# Side-chain changes in a minibinder directed at a Deinococcus DUF3560 protein

## The starting design

The starting design was a helical minibinder of 92 residues, modelled against a DUF3560 domain-containing protein from an unclassified Deinococcus. All structures and binding effects described here were inferred by computation, not observed in experiments.

Target sequence: NMRKAVEEDKLADYWRGRALGAERRARQKSDPGVVRRRIGRLQEQLRVHERTLAQAPDNRYAQRWHEHLTLRIAFEEGRLASLNPEPFAPLTAYQKGDVVVHKRYGKCQVISVGRVNLKIRQLEGPTRGWEWAAPPHEVKPWTEPQPQPE

Starting binder sequence: SKAKKVARVLRTAARVIKAAADDGVSKSVLKDLAKIYQKLIKKLAESEDFDVDEGRQDFNKQMKKLAKKHPSLSNEDVHDMMAPVLAALEAD

Predicted structure:
């Protein structure tokens, strides 16, 4: 069928163009921070389906999404590892009251430690007192400066 | 003087509103933001003993409500809306 073959060729060309554009965008967005944020979004979606499965283990829709997201997260984690990102302290390294240094906003205090983020409060500058949830890769433990010998 | 500080804060707020509009921030957000700025500026202009720390704390409370109402705003967006105005408020 000539018409059907032509339609299939057009569809194939369309998807090939889509794939090339996606590949270019992926290379341009190989920043470890972007990949980390994508992993975080996927993990949140995974937890939604995990909650569904905890209540209804035979739910096949949630089972298929759980498998898909698990594989996608593993792919992105492999991609992150290949970028050799700078290490960051895990959430377990922090507790309420700790002082940290945020890469953009300076010294902050940990208000609480969440499952994936730290709730932190800015300590200095015009917006001191402002609180938000920051991922652990955006902060470092603060080390008090050593006294200088006289 | 008080009049110079009011003018500086007002000018700064207007610049932030314009920059946010140019960046595509929604009119709903801009209206809410303008009300928060107007509240701060009115209190600054009308109080004989304006307490900068109380003003900042109230402003932060209002901005927290704004951020909750408009979850599309990133933390960076909210910081950009707050910092210049608070710096203008705190300058001598």

The binder faced the target with helices 3 and 4. Its Met63, Lys64, Val78, His79 and Met82 gathered around Trp130, on a target strand, while Asn75 formed a hydrogen bond to that residue. Nearby, the binder's Leu86 and Ala87 rested on the target loop containing Pro126, and its Glu90 paired with Arg128 of the same loop. Binder Glu76 lay against Arg104, in another target loop.

In each round, one change was made to the best design so far, called the reference, and judged against it.

## Round 1: Asn60→Gln

Carrying Asn60→Gln, the binder formed a far stronger predicted interaction than the starting design. Asn60, on helix 3, had made a hydrogen bond to the target backbone at Arg128. In a shifted pose, glutamine bonded to the backbone of Thr127, Arg128 and Trp130 and also packed against Trp130. Its extra methylene probably let the amide reach backbone groups that asparagine could not. This design became the reference.

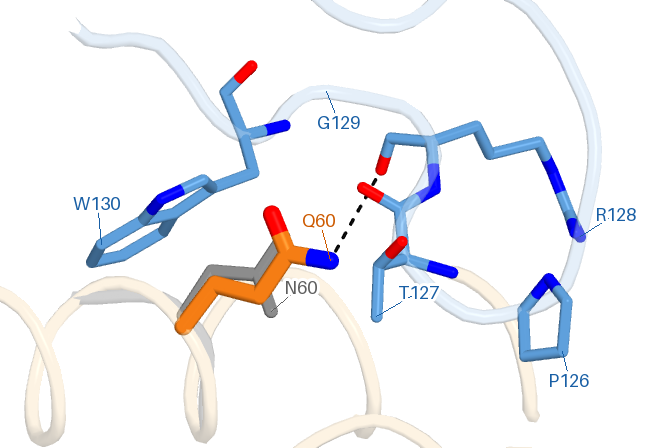
Asn60→Gln beside target Pro126 to Trp130, with the old binder laid onto the new pose, the old side chain gray, the new one orange and target residues blue. In every panel, a dashed line is a polar contact in that particular model; the discussion ignores those that don't recur across predictions.

## Round 2: Asp23→Tyr

With Asp23→Tyr, computed affinity roughly matched that of the reference. On helix 1, the aspartate had only grazed the target's Arg24, whereas tyrosine lay against its Trp15 and Ala19. These contacts, outside the main site, apparently added little, and the change was not kept.

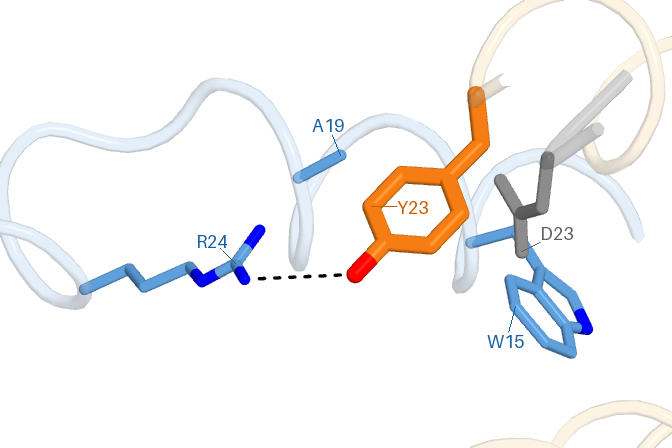
Asp23→Tyr with target Trp15, Ala19 and Arg24.

## Round 3: Met82→His

The main point about Met82→His was that it weakened the predicted interaction. Both side chains packed from helix 4 against the target's Thr127 and Trp130, but the pose moved. Binder Gln60 lost its bonds to the target backbone at Arg128 and Trp130, while binder Arg56 gained one at Pro126. A rigid, polar ring may have fitted this space less well than flexible, nonpolar methionine, which was retained.

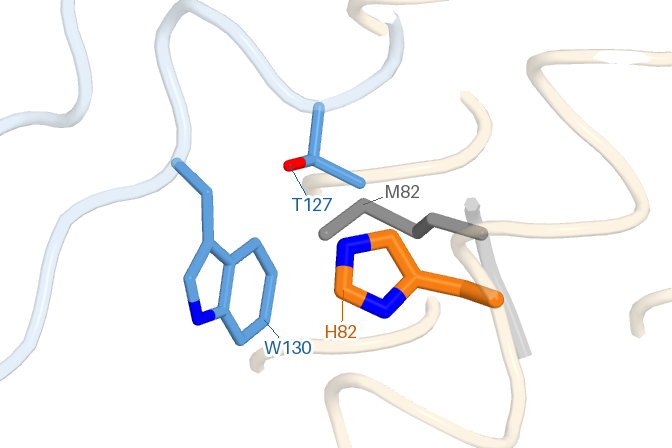
Met82→His against target Thr127 and Trp130.

## Round 4: Glu76→Asp

Bearing Glu76→Asp, the binder was predicted to hold the target more strongly than the reference did. In the reference, this helix 4 glutamate lay near the target's Glu138, a charge of the same sign. Aspartate instead packed against the target's Arg104, formed a salt bridge with it and made a hydrogen bond to Tyr105. Shortening the side chain seems to have moved the same charge into more favorable surroundings. The new reference carried both Gln60 and Asp76.

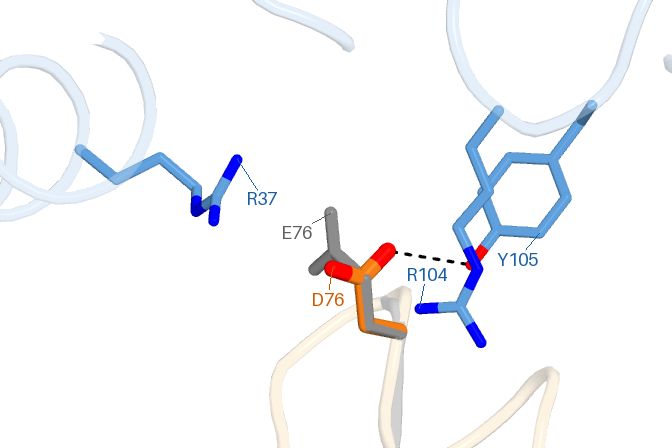
Glu76→Asp near target Arg37, Arg104 and Tyr105, with the old binder laid onto the new pose.

## Round 5: Val16→Thr

For Val16→Thr, predicted affinity was about level with the reference. The change replaced a methyl group with a hydroxyl on helix 1, but neither residue made lasting contact with the target. Valine stayed.

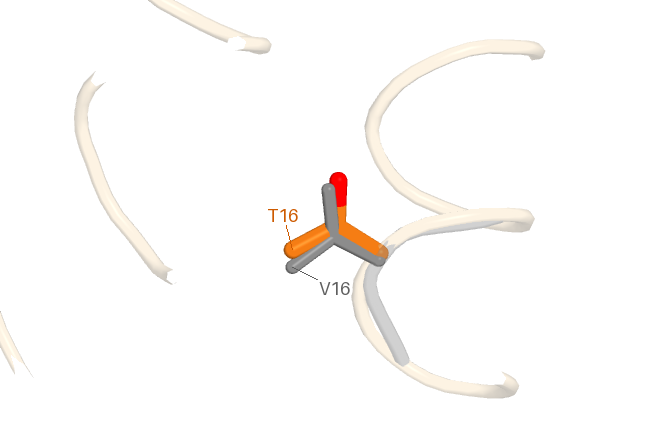
Val16→Thr, with the old binder laid onto the new pose and no target residue close enough to draw.

## Round 6: His79→Gly

The effect of His79→Gly was to weaken the modelled interaction. From helix 4, histidine had packed against the target's Tyr105, Thr127, Trp130 and Trp132 and formed a hydrogen bond to Gln122. Glycine only brushed Tyr105. Removing the side chain presumably left a gap among these residues, and glycine also tends to destabilize helices. The change was discarded.

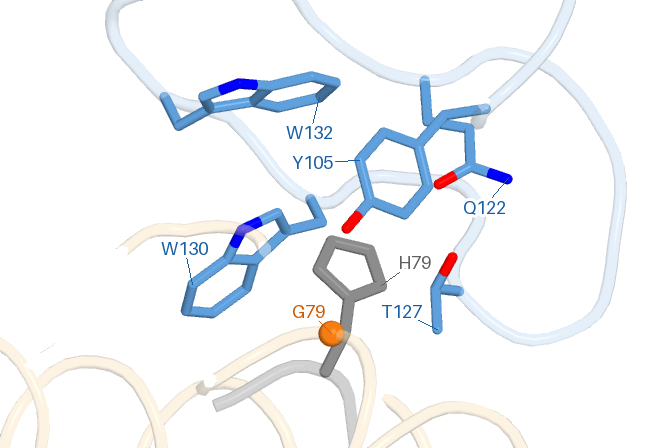
His79→Gly among target Tyr105, Gln122, Thr127, Trp130 and Trp132.

## Round 7: Asp80→Pro

With Asp80→Pro in place, the predicted interaction was weaker than that of the reference. Aspartate had formed a salt bridge with the target's Arg104, whereas proline made no steady contact. The binder's neighboring His79 gained a hydrogen bond to target Thr127 but came away from Trp130. Both the lost charge and proline's distortion of helix 4 could have contributed, so Asp80 remained.

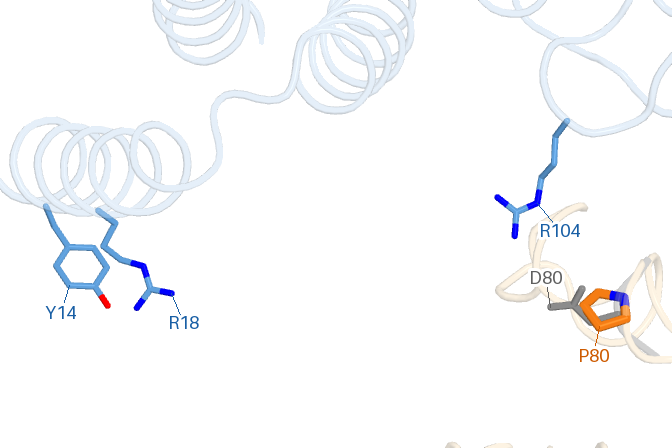
Asp80→Pro with target Tyr14, Arg18 and Arg104.

## Round 8: Ala87→Leu

In the Ala87→Leu variant, computed affinity fell far below the reference. Leucine, like alanine, packed from helix 4 against the target's Pro126, and binder Gln60 lost its bond to the target backbone at Thr127. The larger side chain may have crowded the loop, although the contacts alone did not explain so large a loss. Alanine was kept.

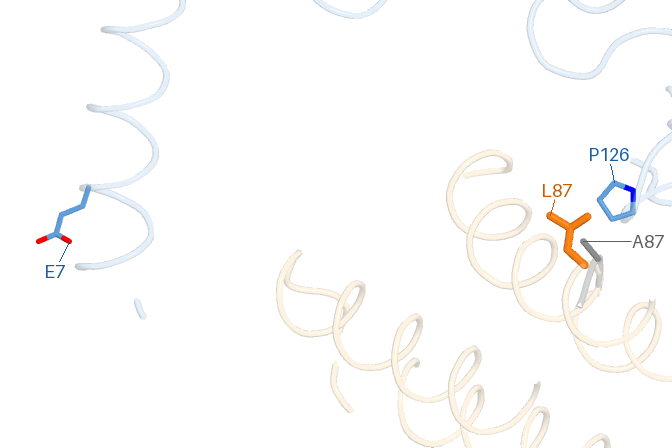
Ala87→Leu near target Glu7 and Pro126.

## Round 9: Lys64→Glu

Notably, Lys64→Glu left the predicted interaction essentially unchanged. Both residues packed from helix 3 against the target's Trp130, suggesting that the aliphatic stem mattered more than the terminal charge. The pose shifted and binder Gln60 again lost its bond to target Thr127, this time without evident cost. The reference kept its lysine.

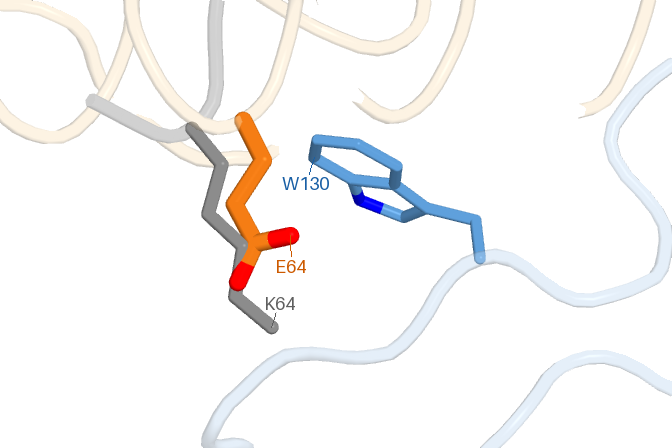
Lys64→Glu beside target Trp130.

## Round 10: Asn75→Leu

Carrying Asn75→Leu, the binder was predicted to interact far more weakly than the reference. Asparagine, on helix 4, had formed a hydrogen bond to the target's Trp130 and packed against Trp132. With leucine, the complex could not be modelled reliably. Leucine is similar in size but has no hydrogen-bonding side chain, so that polar contact may have helped position the binder. Asn75 was retained.

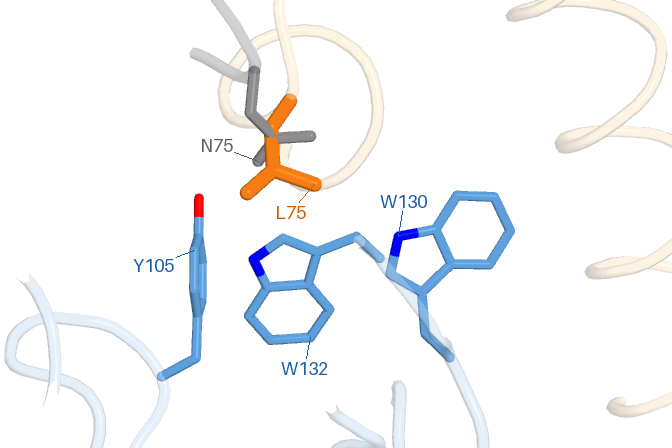
Asn75→Leu with target Tyr105, Trp130 and Trp132.

## Round 11: Val16→Leu

The Val16→Leu variant had about the same expected affinity as the reference. Like valine and threonine at this helix 1 position, leucine found no persistent partner on the target. Modest added bulk appeared to matter as little as added polarity, and the change was not adopted.

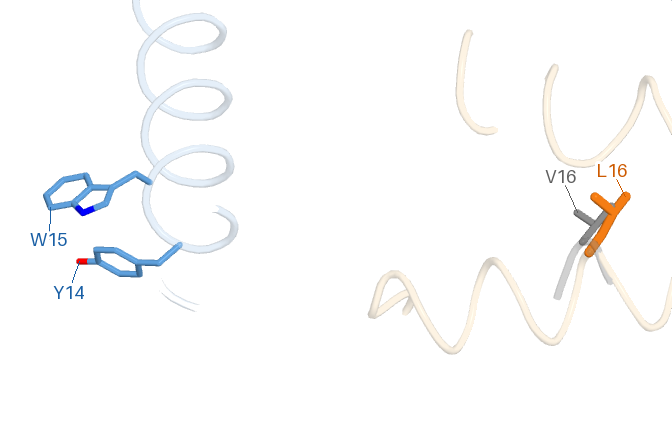
Val16→Leu with target Tyr14 and Trp15.

## Round 12: Arg15→Pro

The finding for Arg15→Pro was that it made little difference to predicted binding. Neither residue had a steady target contact, although the pose shifted. Distance from the main site probably explained the tolerance, which does not mean that proline would be harmless to the folding of helix 1. The reference was unchanged.

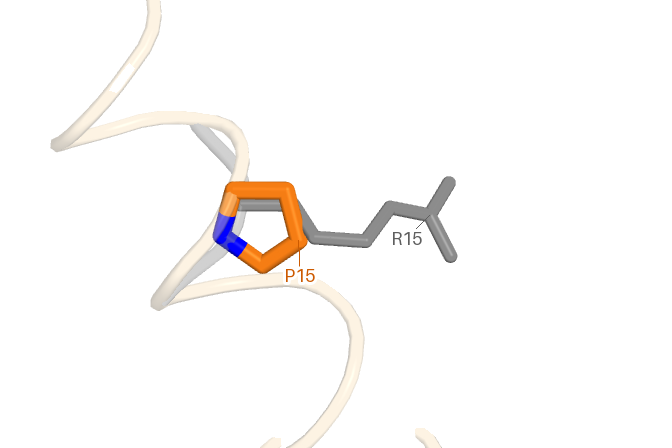
Arg15→Pro, with the old binder laid onto the new pose and no target residue within drawing range.

## Round 13: Leu86→Pro

Bearing Leu86→Pro, the binder formed a weaker modelled interaction than the reference. Leucine had covered the target's Pro126 and Thr127, while proline reached only Pro126. The pose moved, and binder His79 no longer packed on target Trp130. Reduced nonpolar contact and strain in helix 4 were both plausible causes. Leucine stayed.

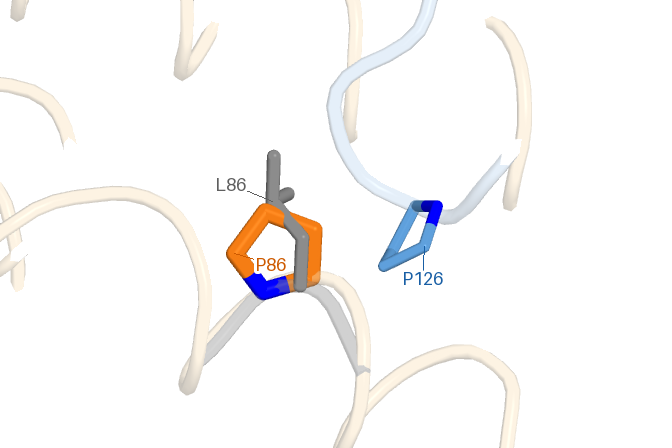
Leu86→Pro against target Pro126, with the old binder laid onto the new pose.

## Round 14: His79→Gln

With His79→Gln, predicted affinity rose above the reference. Glutamine preserved histidine's packing on the target's Tyr105 and Trp130, gave up the contacts with Trp132 and Gln122, and formed a hydrogen bond to Thr127. Elsewhere, binder Lys64 gained a bond to the target backbone at Glu131, and Gln60 lost its bond at Thr127. Read alongside the glycine result, this suggested that the position needed a side chain able to pack and hydrogen-bond, but not necessarily a ring. Gln79 joined Gln60 and Asp76 in the reference.

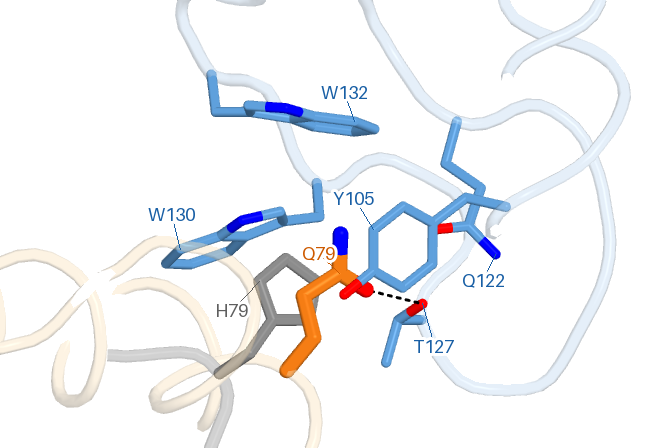
His79→Gln surrounded by target Tyr105, Gln122, Thr127, Trp130 and Trp132.

## Round 15: Glu90→Arg

The consequence of Glu90→Arg was a weaker predicted interaction. The helix 4 glutamate had formed a salt bridge with the target's Arg128, and arginine placed a positive charge beside that residue instead. Binder Gln60 also lost its bond to the target backbone at Trp130. Exchanging attraction for repulsion was the likeliest cause, and Glu90 was kept.

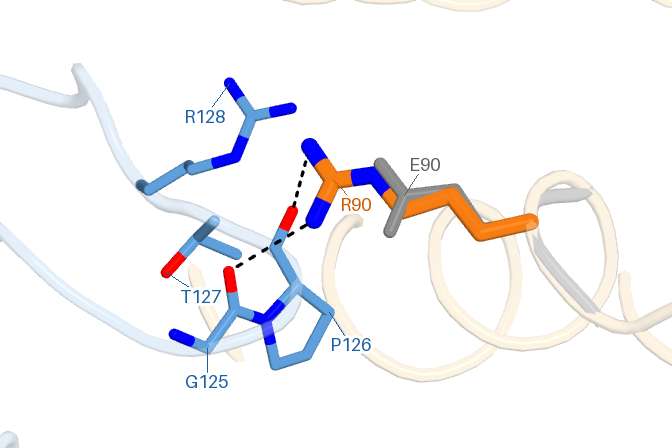
Glu90→Arg beside target Gly125, Pro126, Thr127 and Arg128.

## The final design

The best design overall carried Asn60→Gln + Glu76→Asp + His79→Gln. Its predicted binding was far stronger than that of the starting design, and its interface was modelled with confidence.

Final binder sequence: SKAKKVARVLRTAARVIKAAADDGVSKSVLKDLAKIYQKLIKKLAESEDFDVDEGRQDFQKQMKKLAKKHPSLSNDDVQDMMAPVLAALEAD

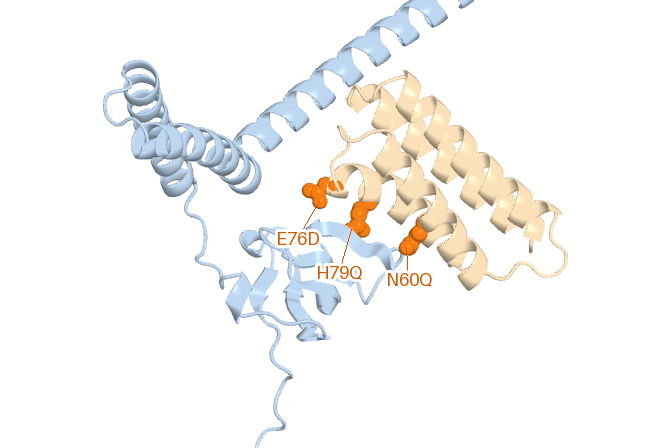
The final complex, with the target pale blue, the binder pale orange and side chains that differ from the start shown as orange spheres.

## What the target wants from a binder

The predictions favored an interface built on helices 3 and 4, centered on the target's Trp130 and the loop before it. Binder Met63, Val78, Met82 and the stem of residue 64 supplied nonpolar packing around that tryptophan. Amides provided hydrogen bonds: glutamine at 60 to the target backbone, asparagine at 75 to Trp130, and glutamine at 79 to Thr127. Against the target's Pro126, leucine was preferred at binder position 86 and the small alanine at 87.

The two target arginines at the site were met by acids, with binder Asp76 and Asp80 facing Arg104, and Asp53 and Glu90 facing Arg128. The predictions disfavored proline in the contacting stretch of helix 4, leucine at 75 or 87, glycine at 79, histidine at 82 and a positive charge at 90. The changes tried on helix 1, and the charge reversal at 64, made little computed difference.